The target was a JAB1/MPN/MOV34 metalloenzyme domain-containing protein from Sphingomonadales.

Target sequence: MWVMEIEVTSAVLKRLRSEAERAAPEECCGILLGGGNSIADALPAANVAQDPRRHFEVDPQTLVDAHRAARAGGPEVAGYYHSHPMGPAFPSATDRAMASGDGRIWAIIGKDDVTFWRDGEEGFLRLSCRLRER

Starting nanobody, numbered sequentially along the chain: QVQLQESGGGLVQPGGSLRLSCAASGLTASEFFESWYRQAPGKERELVATTDNATGSTQYADSVKGRFTISRDNAKNTVSLQMNSLKPEDTAVYYCNLNALEGFLFRQYWGQGTQVTVSS

Structure prediction before any mutation:
């Protein structure tokens, strides 16, 4: 059963917004850490896309290292994030093509907001966000 | 597309043993993690055992260390979980899980689950 609400710390939201501002006009990207219904940390990654103004590609070594850390008792990989510096905080056609329906969370940082989505079998499902101080 | 099929679940007495198997079809990635999760009624799904295909390393939940062993047959793309000294608290649906590096993201795949019941 999917919960339509996730918990996110205020520190994570501040980091996501800061990373998007620093990287603009390029897309920032990285890894969300936590559980299936919560996000407690974000791990920034280099955007190694050929055209980082229009696309994101998470650095492969950062991806592998995060998944290895989760298996060794570290924080679990809850999902991924990236920014749309010139567009809305909604999944693009490219984002939908990359998604596999595996139930992970995607965070998209737009100019004025951050939105969260569940990568479900029938596509991205919008999630509501509840802030947690800790 | 990857598909996972579990087998080997069933009913067993406390102290008994079972061996679960998970066959993966369509797996072409060179880097991936295979895991067993379990979910008891009313509880969240928990990681039981995992193996890293690149390093061969394994990790286990504390509750199963010394009793469960994860192993992989690379030729058949099959991962197994040998469960010994089973206890009633091991009763759960066991799920095979694969995380495979496809392109520049890890893709997650789940099996349908197999029931393990430990009861006298």
């Amino acid at each position: 059963m999917w919960v339509m609400e996730i918990e996110v710390t205020s520190a994570v939201l501040k980091r996501l917004r800061s990373e998007a501002e620093r990287a603009a006009p390029e897309e920032c990207c990285g890894i969300l850490l936590g559980g299936g219904n919560s996000i407690a940390d974000a791990l920034p990654a280099a955007n190694v896309a050929q055209d980082p103004r229009r696309h994101f590609e998470v650095d492969p070594q950062t991806l592998v290292d995060a998944h290895r850390a989760a298996r060794a008792g570290g924080p679990e990989v809850a999902g991924y994030y990236h920014s749309h510096p010139m567009g809305p905080a909604f999944p693009s056609a490219t984002d939908r093509a990359m998604a596999s329906g595996d139930g992970r969370i995607w965070a998209i940082i737009g100019k004025d907001d951050v939105t969260f989505w569940r990568d479900g079998e029938e596509g991205f499902l919008r999630l509501s966000c509840r802030l947690r101080e800790r | 597309q990857v598909q996972l099929q579990e087998s080997g679940g069933g009913l067993v007495q406390p102290g008994g043993s079972l061996r679960l198997s998970c066959a993966a079809s369509g797996l072409t990635a060179s880097e991936f993690f295979e895991s067993w999760y379990r979910q008891a009624p009313g509880k969240e799904r928990e990681l039981v055992a995992t193996t890293d295909n690149a390093t061969g390393s394994t990790q286990y939940a504390d509750s199963v260390k010394g009793r469960f062993t994860i192993s992989r047959d690379n030729a058949k793309n099959t991962v197994s979980l040998q469960m010994n000294s089973l206890k009633p608290e091991d009763t759960a649906v066991y799920y095979c899980n694969l995380n495979a590096l496809e392109g520049f993201l890890f893709r997650q795949y789940w099996g349908q689950g197999t029931q393990v019941t430990v009861s006298s």

Every structure and binding outcome here came from prediction, and none from measurement.

## Variant 1: D52->S and Q108->D

In the starting nanobody, the first parent, D52 in CDR2 formed a salt bridge with target R68, while Q108 in CDR3 hydrogen-bonded to target D102 and lay against R104. The binder with both swaps was predicted to be a far weaker hit than the parent. It had no reliable pose, so contacts could not explain the loss.

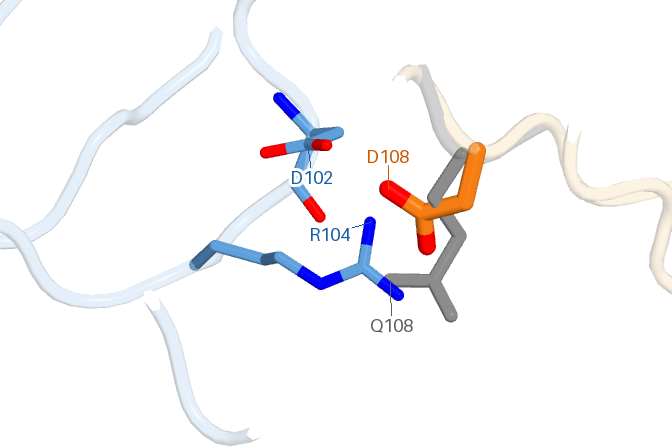
Q108->D near target D102 and R104, with the variant laid onto the parent's pose, the old side chain gray, the new one orange and target residues blue. In every panel, a dashed line is a polar contact in that particular model; the discussion ignores those that don't recur across predictions.

## Variant 2: L105->F

Binder L105 in CDR3 rested on target Y80, M98 and W106. The prediction was that L105->F weakened binding. The variant could not be placed with confidence, which left the cause open.

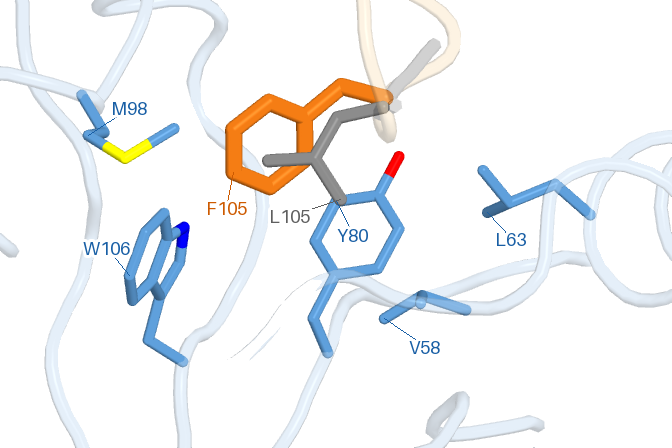
L105->F among target L63, Y80, M98 and W106.

## Variant 3: F106->M

Binder F106 in CDR3 lay against target helix residues L63, V64 and H67, and its backbone hydrogen-bonded to target Y80 and R104. The F106->M variant won by a wide margin on predicted affinity and became the parent. Methionine kept these contacts, while binder F33 reached target V64, binder L101 reached target P60, and binder T50 hydrogen-bonded to target R71. A flexible side chain may have let the binder settle closer than the rigid ring had.

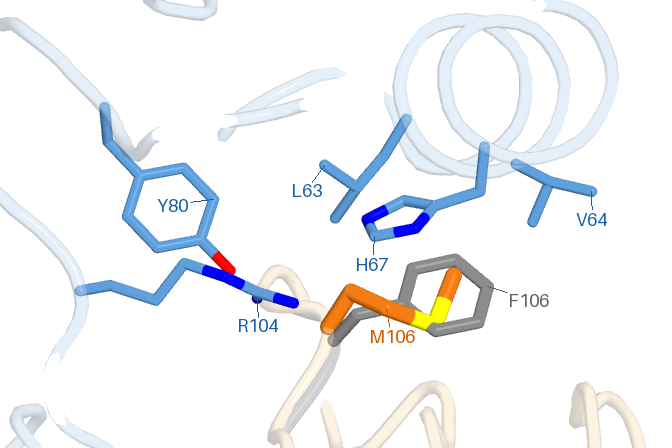
F106->M beside target L63, V64, H67, Y80 and R104.

## Variant 4: L105->F

Binder L105, still touching target Y80, M98 and W106, was swapped again, now beside binder M106. After L105->F, predicted affinity was higher, and the swap was carried forward. The ring kept all three partners and added target F56, probably filling this hydrophobic pocket more fully. The same swap had hurt in variant 2, so its value depended on the neighbouring residue.

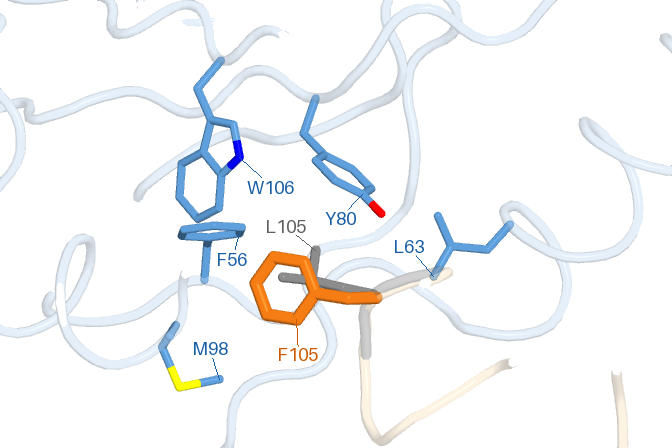
L105->F among target F56, Y80, M98 and W106.

## Variant 5: T50->D and F104->N

Binder T50 in CDR2 hydrogen-bonded to target R71, and F104 in CDR3 covered target V48, E57, V58 and P60. Under the two swaps, modelled binding was worse. D50 formed a salt bridge with target R71, while N104 touched target E57 and hydrogen-bonded to the V58 backbone. Lost aromatic packing may have outweighed the polar gains, though neither swap was tested alone.

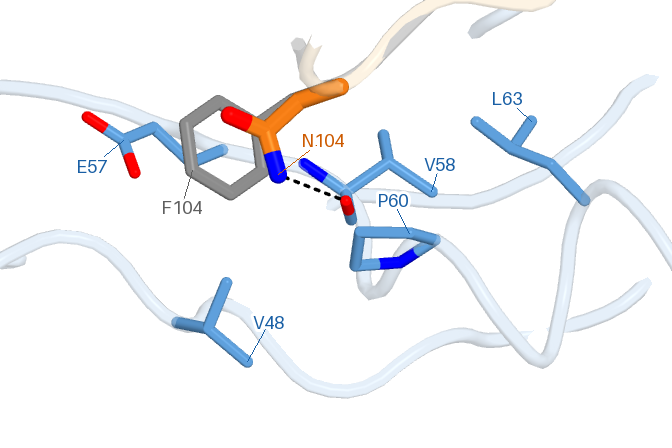
F104->N near target V48, E57, V58 and P60.

## Variant 6: N53->I and Q108->D

Binder N53 in CDR2 had no lasting target contact, whereas Q108 engaged target D102 and R104. With both swaps included, the binder was expected to outbind the parent, and it became the new parent. I53 also found no steady partner, but D108 formed salt bridges with target R71 and R104. Binder F32 and F33 gained contact with target V64, and framework L47 with target R71. Charge pairing was the likelier cause, although the two swaps were not separated.

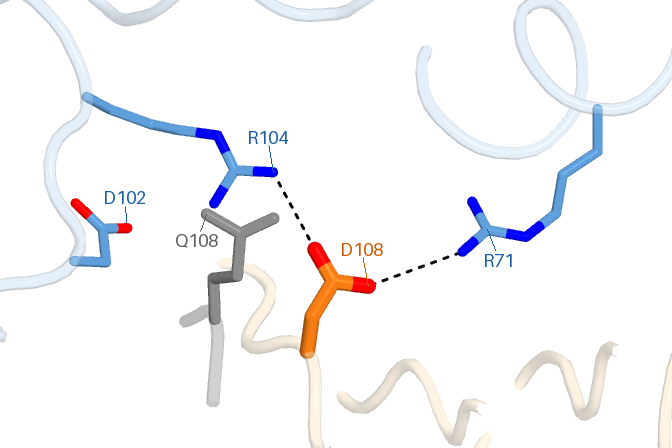
Q108->D with target R71, D102 and R104.

## Variant 7: F105->L and D108->N

Binder F105 touched target F56, Y80, M98 and W106, and D108 bridged the two target arginines. With both swapped, the binder was a far weaker predicted hit than the parent. L105 retained only target Y80 and M98, and N108 merely grazed target D102 and R104. Reduced packing and lost charge probably both contributed.

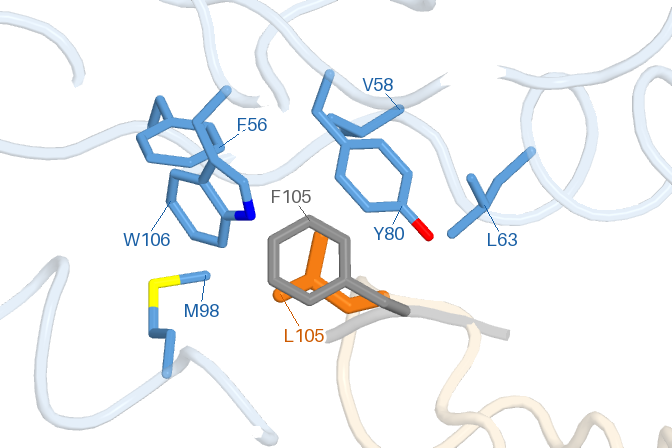
F105->L among target F56, Y80, M98 and W106.

## Variant 8: T50->Y

Binder T50 sat against target R71. The modelling suggested that T50->Y weakened binding greatly. Tyrosine still touched R71, but that arginine lost its salt bridge to binder D108. The bulky ring plausibly disturbed the arrangement around it.

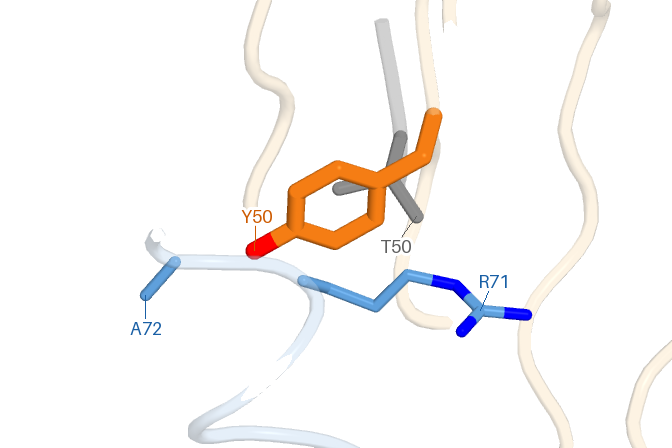
T50->Y beside target R71 and A72.

## Variant 9: L101->V

Binder L101 in CDR3 only brushed target P60 and L63. Against the parent, the L101->V variant lost heavily on predicted affinity. No dependable pose emerged, and such light contacts did not explain the loss. Valine, which branches close to the backbone, may have altered the loop's shape.

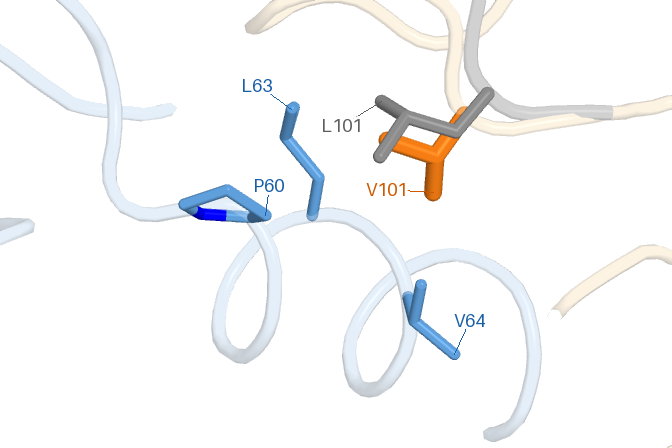
L101->V near target P60, L63 and V64.

## Variant 10: D108->N

Binder D108, paired with target R71 and R104, was now swapped alone. After D108->N, computed affinity was much lower. Both salt bridges vanished, and asparagine scarcely reached target R104. Since the two side chains are nearly the same size, the comparison pointed to the negative charge.

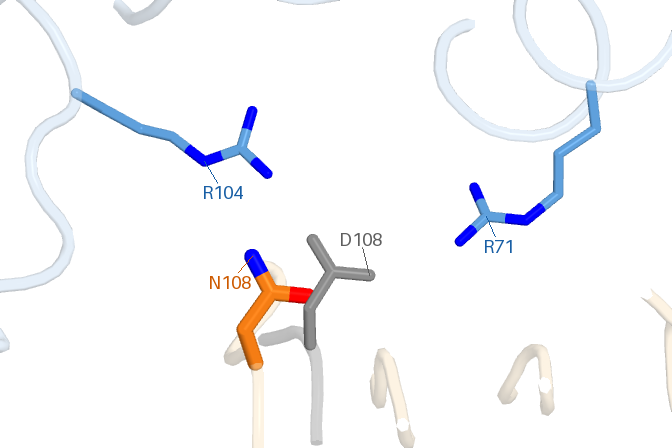
D108->N with target R71 and R104.

## Variant 11: F105->D

Binder F105 occupied the pocket of target F56, Y80, M98 and W106. Under F105->D, predicted binding was far worse. The pose shifted, and aspartate formed a salt bridge with target R104 while lying near the like-charged target D102. One ion pair apparently could not replace the hydrophobic packing.

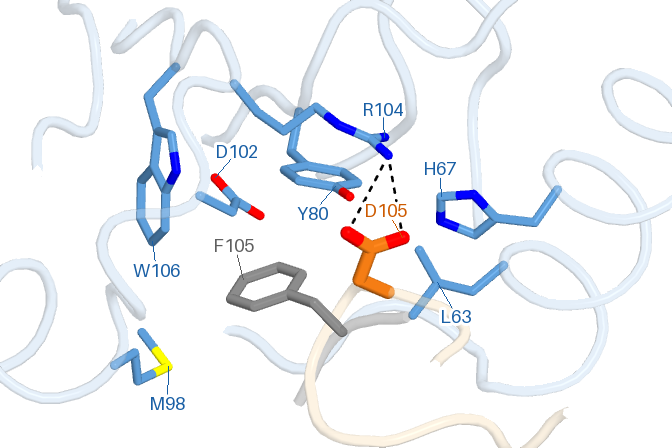
F105->D with target Y80, M98, D102, R104 and W106.

## Variant 12: F32->Y and F105->Y

Binder F32 in CDR1 touched target V64, and F105 met its four pocket partners. With both tyrosines included, the binder was expected to underperform the parent. Y32 kept its contact, but Y105 lost target F56. A hydroxyl may have suited the pocket poorly, although either swap could have been responsible.

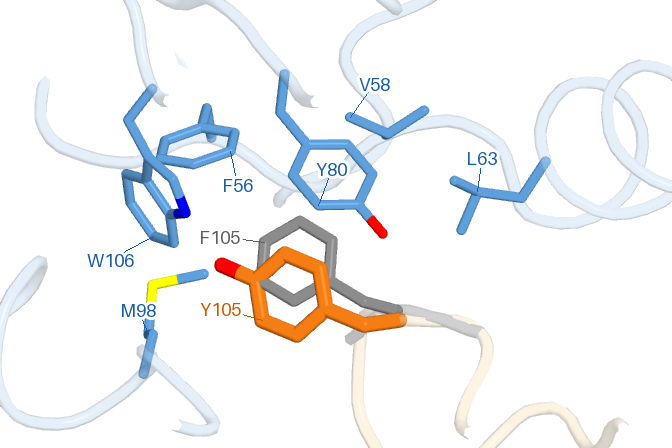
F105->Y among target F56, Y80, M98 and W106.

## Variant 13: N97->R

Binder N97 in CDR3 hydrogen-bonded to target R71. The binder with N97->R was modelled as a far weaker hit than the parent. The new arginine lay close to target R71 and R104, making repulsion between positive charges the likely cause.

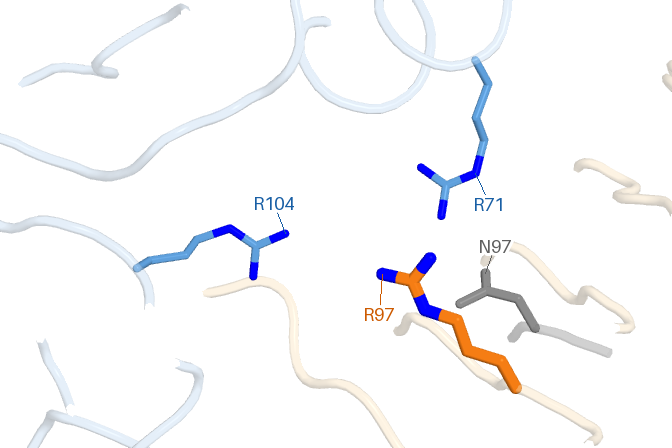
N97->R near target R71 and R104.

## Variant 14: T50->W and N99->T

Binder T50 and the CDR3 residue N99 both leaned on target R71. The swaps were predicted to weaken binding sharply. W50 hydrogen-bonded to the backbone of that arginine and T99 also bonded to the residue, yet its salt bridge to binder D108 disappeared. This echoed variant 8 and suggested crowding at position 50, without clearing N99->T.

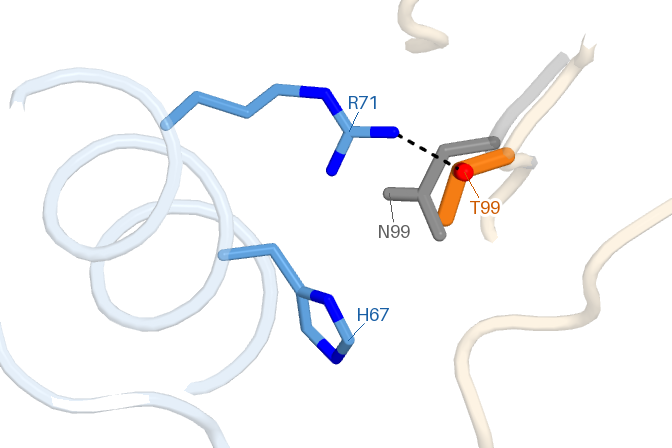
N99->T beside target H67 and R71.

## Variant 15: F105->L

Binder F105, in contact with target F56, Y80, M98 and W106, was returned to leucine alone. Against the parent, this variant lost on computed affinity. Leucine kept every partner except target F56, supporting the idea that the ring's extra reach mattered once binder M106 was present.

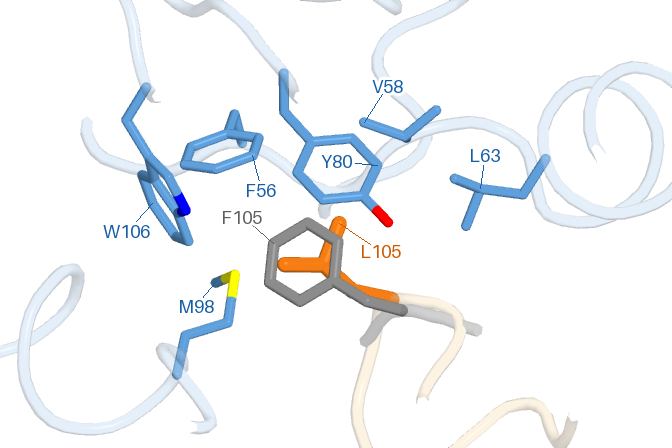
F105->L with target F56, Y80, M98 and W106.

## Variant 16: N99->Y

Binder N99 lay against target R71. After N99->Y, predicted affinity was far lower. Tyrosine hydrogen-bonded to target H67 and R104 instead, and binder L47 and T50 lost contact with target R71. The larger side chain seemed to gain its bonds at the expense of neighbouring packing.

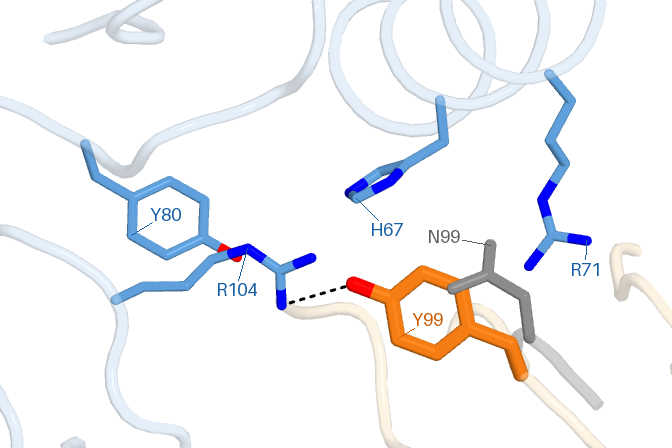
N99->Y among target H67, R71, Y80 and R104.

## Variant 17: F33->Y and Q59->R

Binder F33 in CDR1 spanned target V64, H67, R68 and R71, and Q59 in CDR2 touched target A72. Under these swaps, modelled binding was much worse. Y33 hydrogen-bonded to target R68 but left V64 and H67, while R59 bonded to the target R71 backbone. Either poorer helix packing or added positive charge near the target arginines could have been to blame.

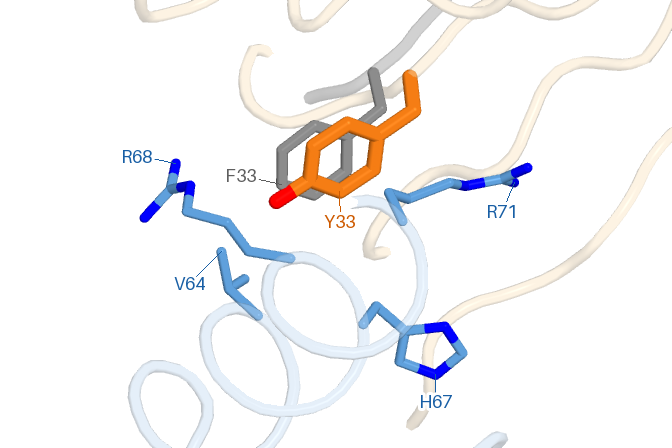
F33->Y along target V64, H67, R68 and R71.

## Variant 18: F105->M

The ring of binder F105 contacted target F56, Y80, M98 and W106. With F105->M included, the binder was expected to fall far short of the parent. Methionine, like leucine, missed target F56 and kept the other three. The contacts did not show why it fared worse than leucine.

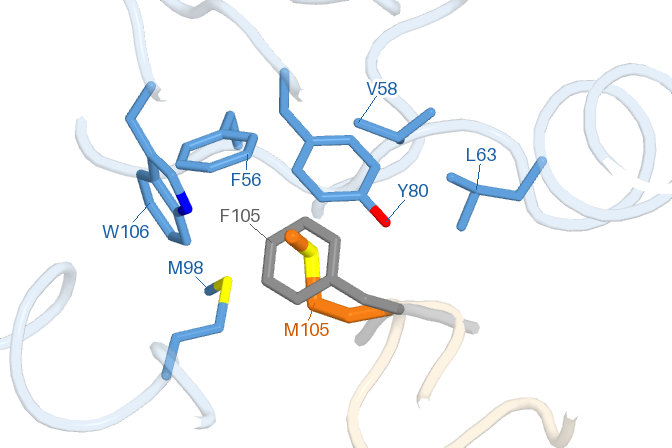
F105->M among target F56, Y80, M98 and W106.

## The final design and the target's preferences

The best design was variant 6, which carried N53->I, L105->F, F106->M and Q108->D. It was predicted to bind far better than the starting nanobody, with a confidently modelled interface.

Final sequence: QVQLQESGGGLVQPGGSLRLSCAASGLTASEFFESWYRQAPGKERELVATTDIATGSTQYADSVKGRFTISRDNAKNTVSLQMNSLKPEDTAVYYCNLNALEGFFMRDYWGQGTQVTVSS

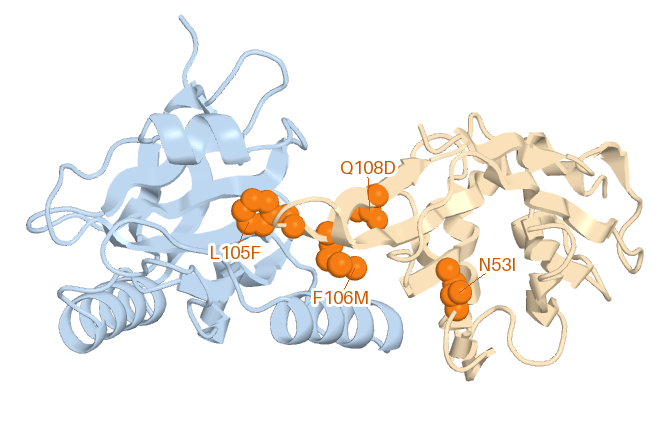
The final complex, with the target pale blue, the binder pale orange and the side chains that differ from the start as orange spheres.

The predictions favored a hydrophobic stretch of CDR3. Flexible M106 lay against target L63, V64 and H67, and only alongside it did F105 help, reaching target F56, Y80, M98 and W106. Leucine, methionine and aspartate at 105 then all did worse, as did tyrosine in a double swap. Binder F104 extended the patch over target E57 and M98.

They also favored negative charge facing the target's arginines. Binder D108 paired with target R71 and R104, and asparagine could not replace it. Binder D52 paired with target R68, and the one variant lacking it did poorly despite carrying D108. Compact binder residues T50, N97 and N99 surrounded target R71, while binder F32 and F33 covered the helix around target V64. Binder position 101 preferred leucine to valine despite its slight contact.

The swaps to avoid, by these predictions, were those that put bulk at binder positions 50 or 99, positive charge near target R71 and R104, or polarity in the hydrophobic pocket. New hydrogen bonds did not rescue variants that gave up existing packing or the D108 salt bridges.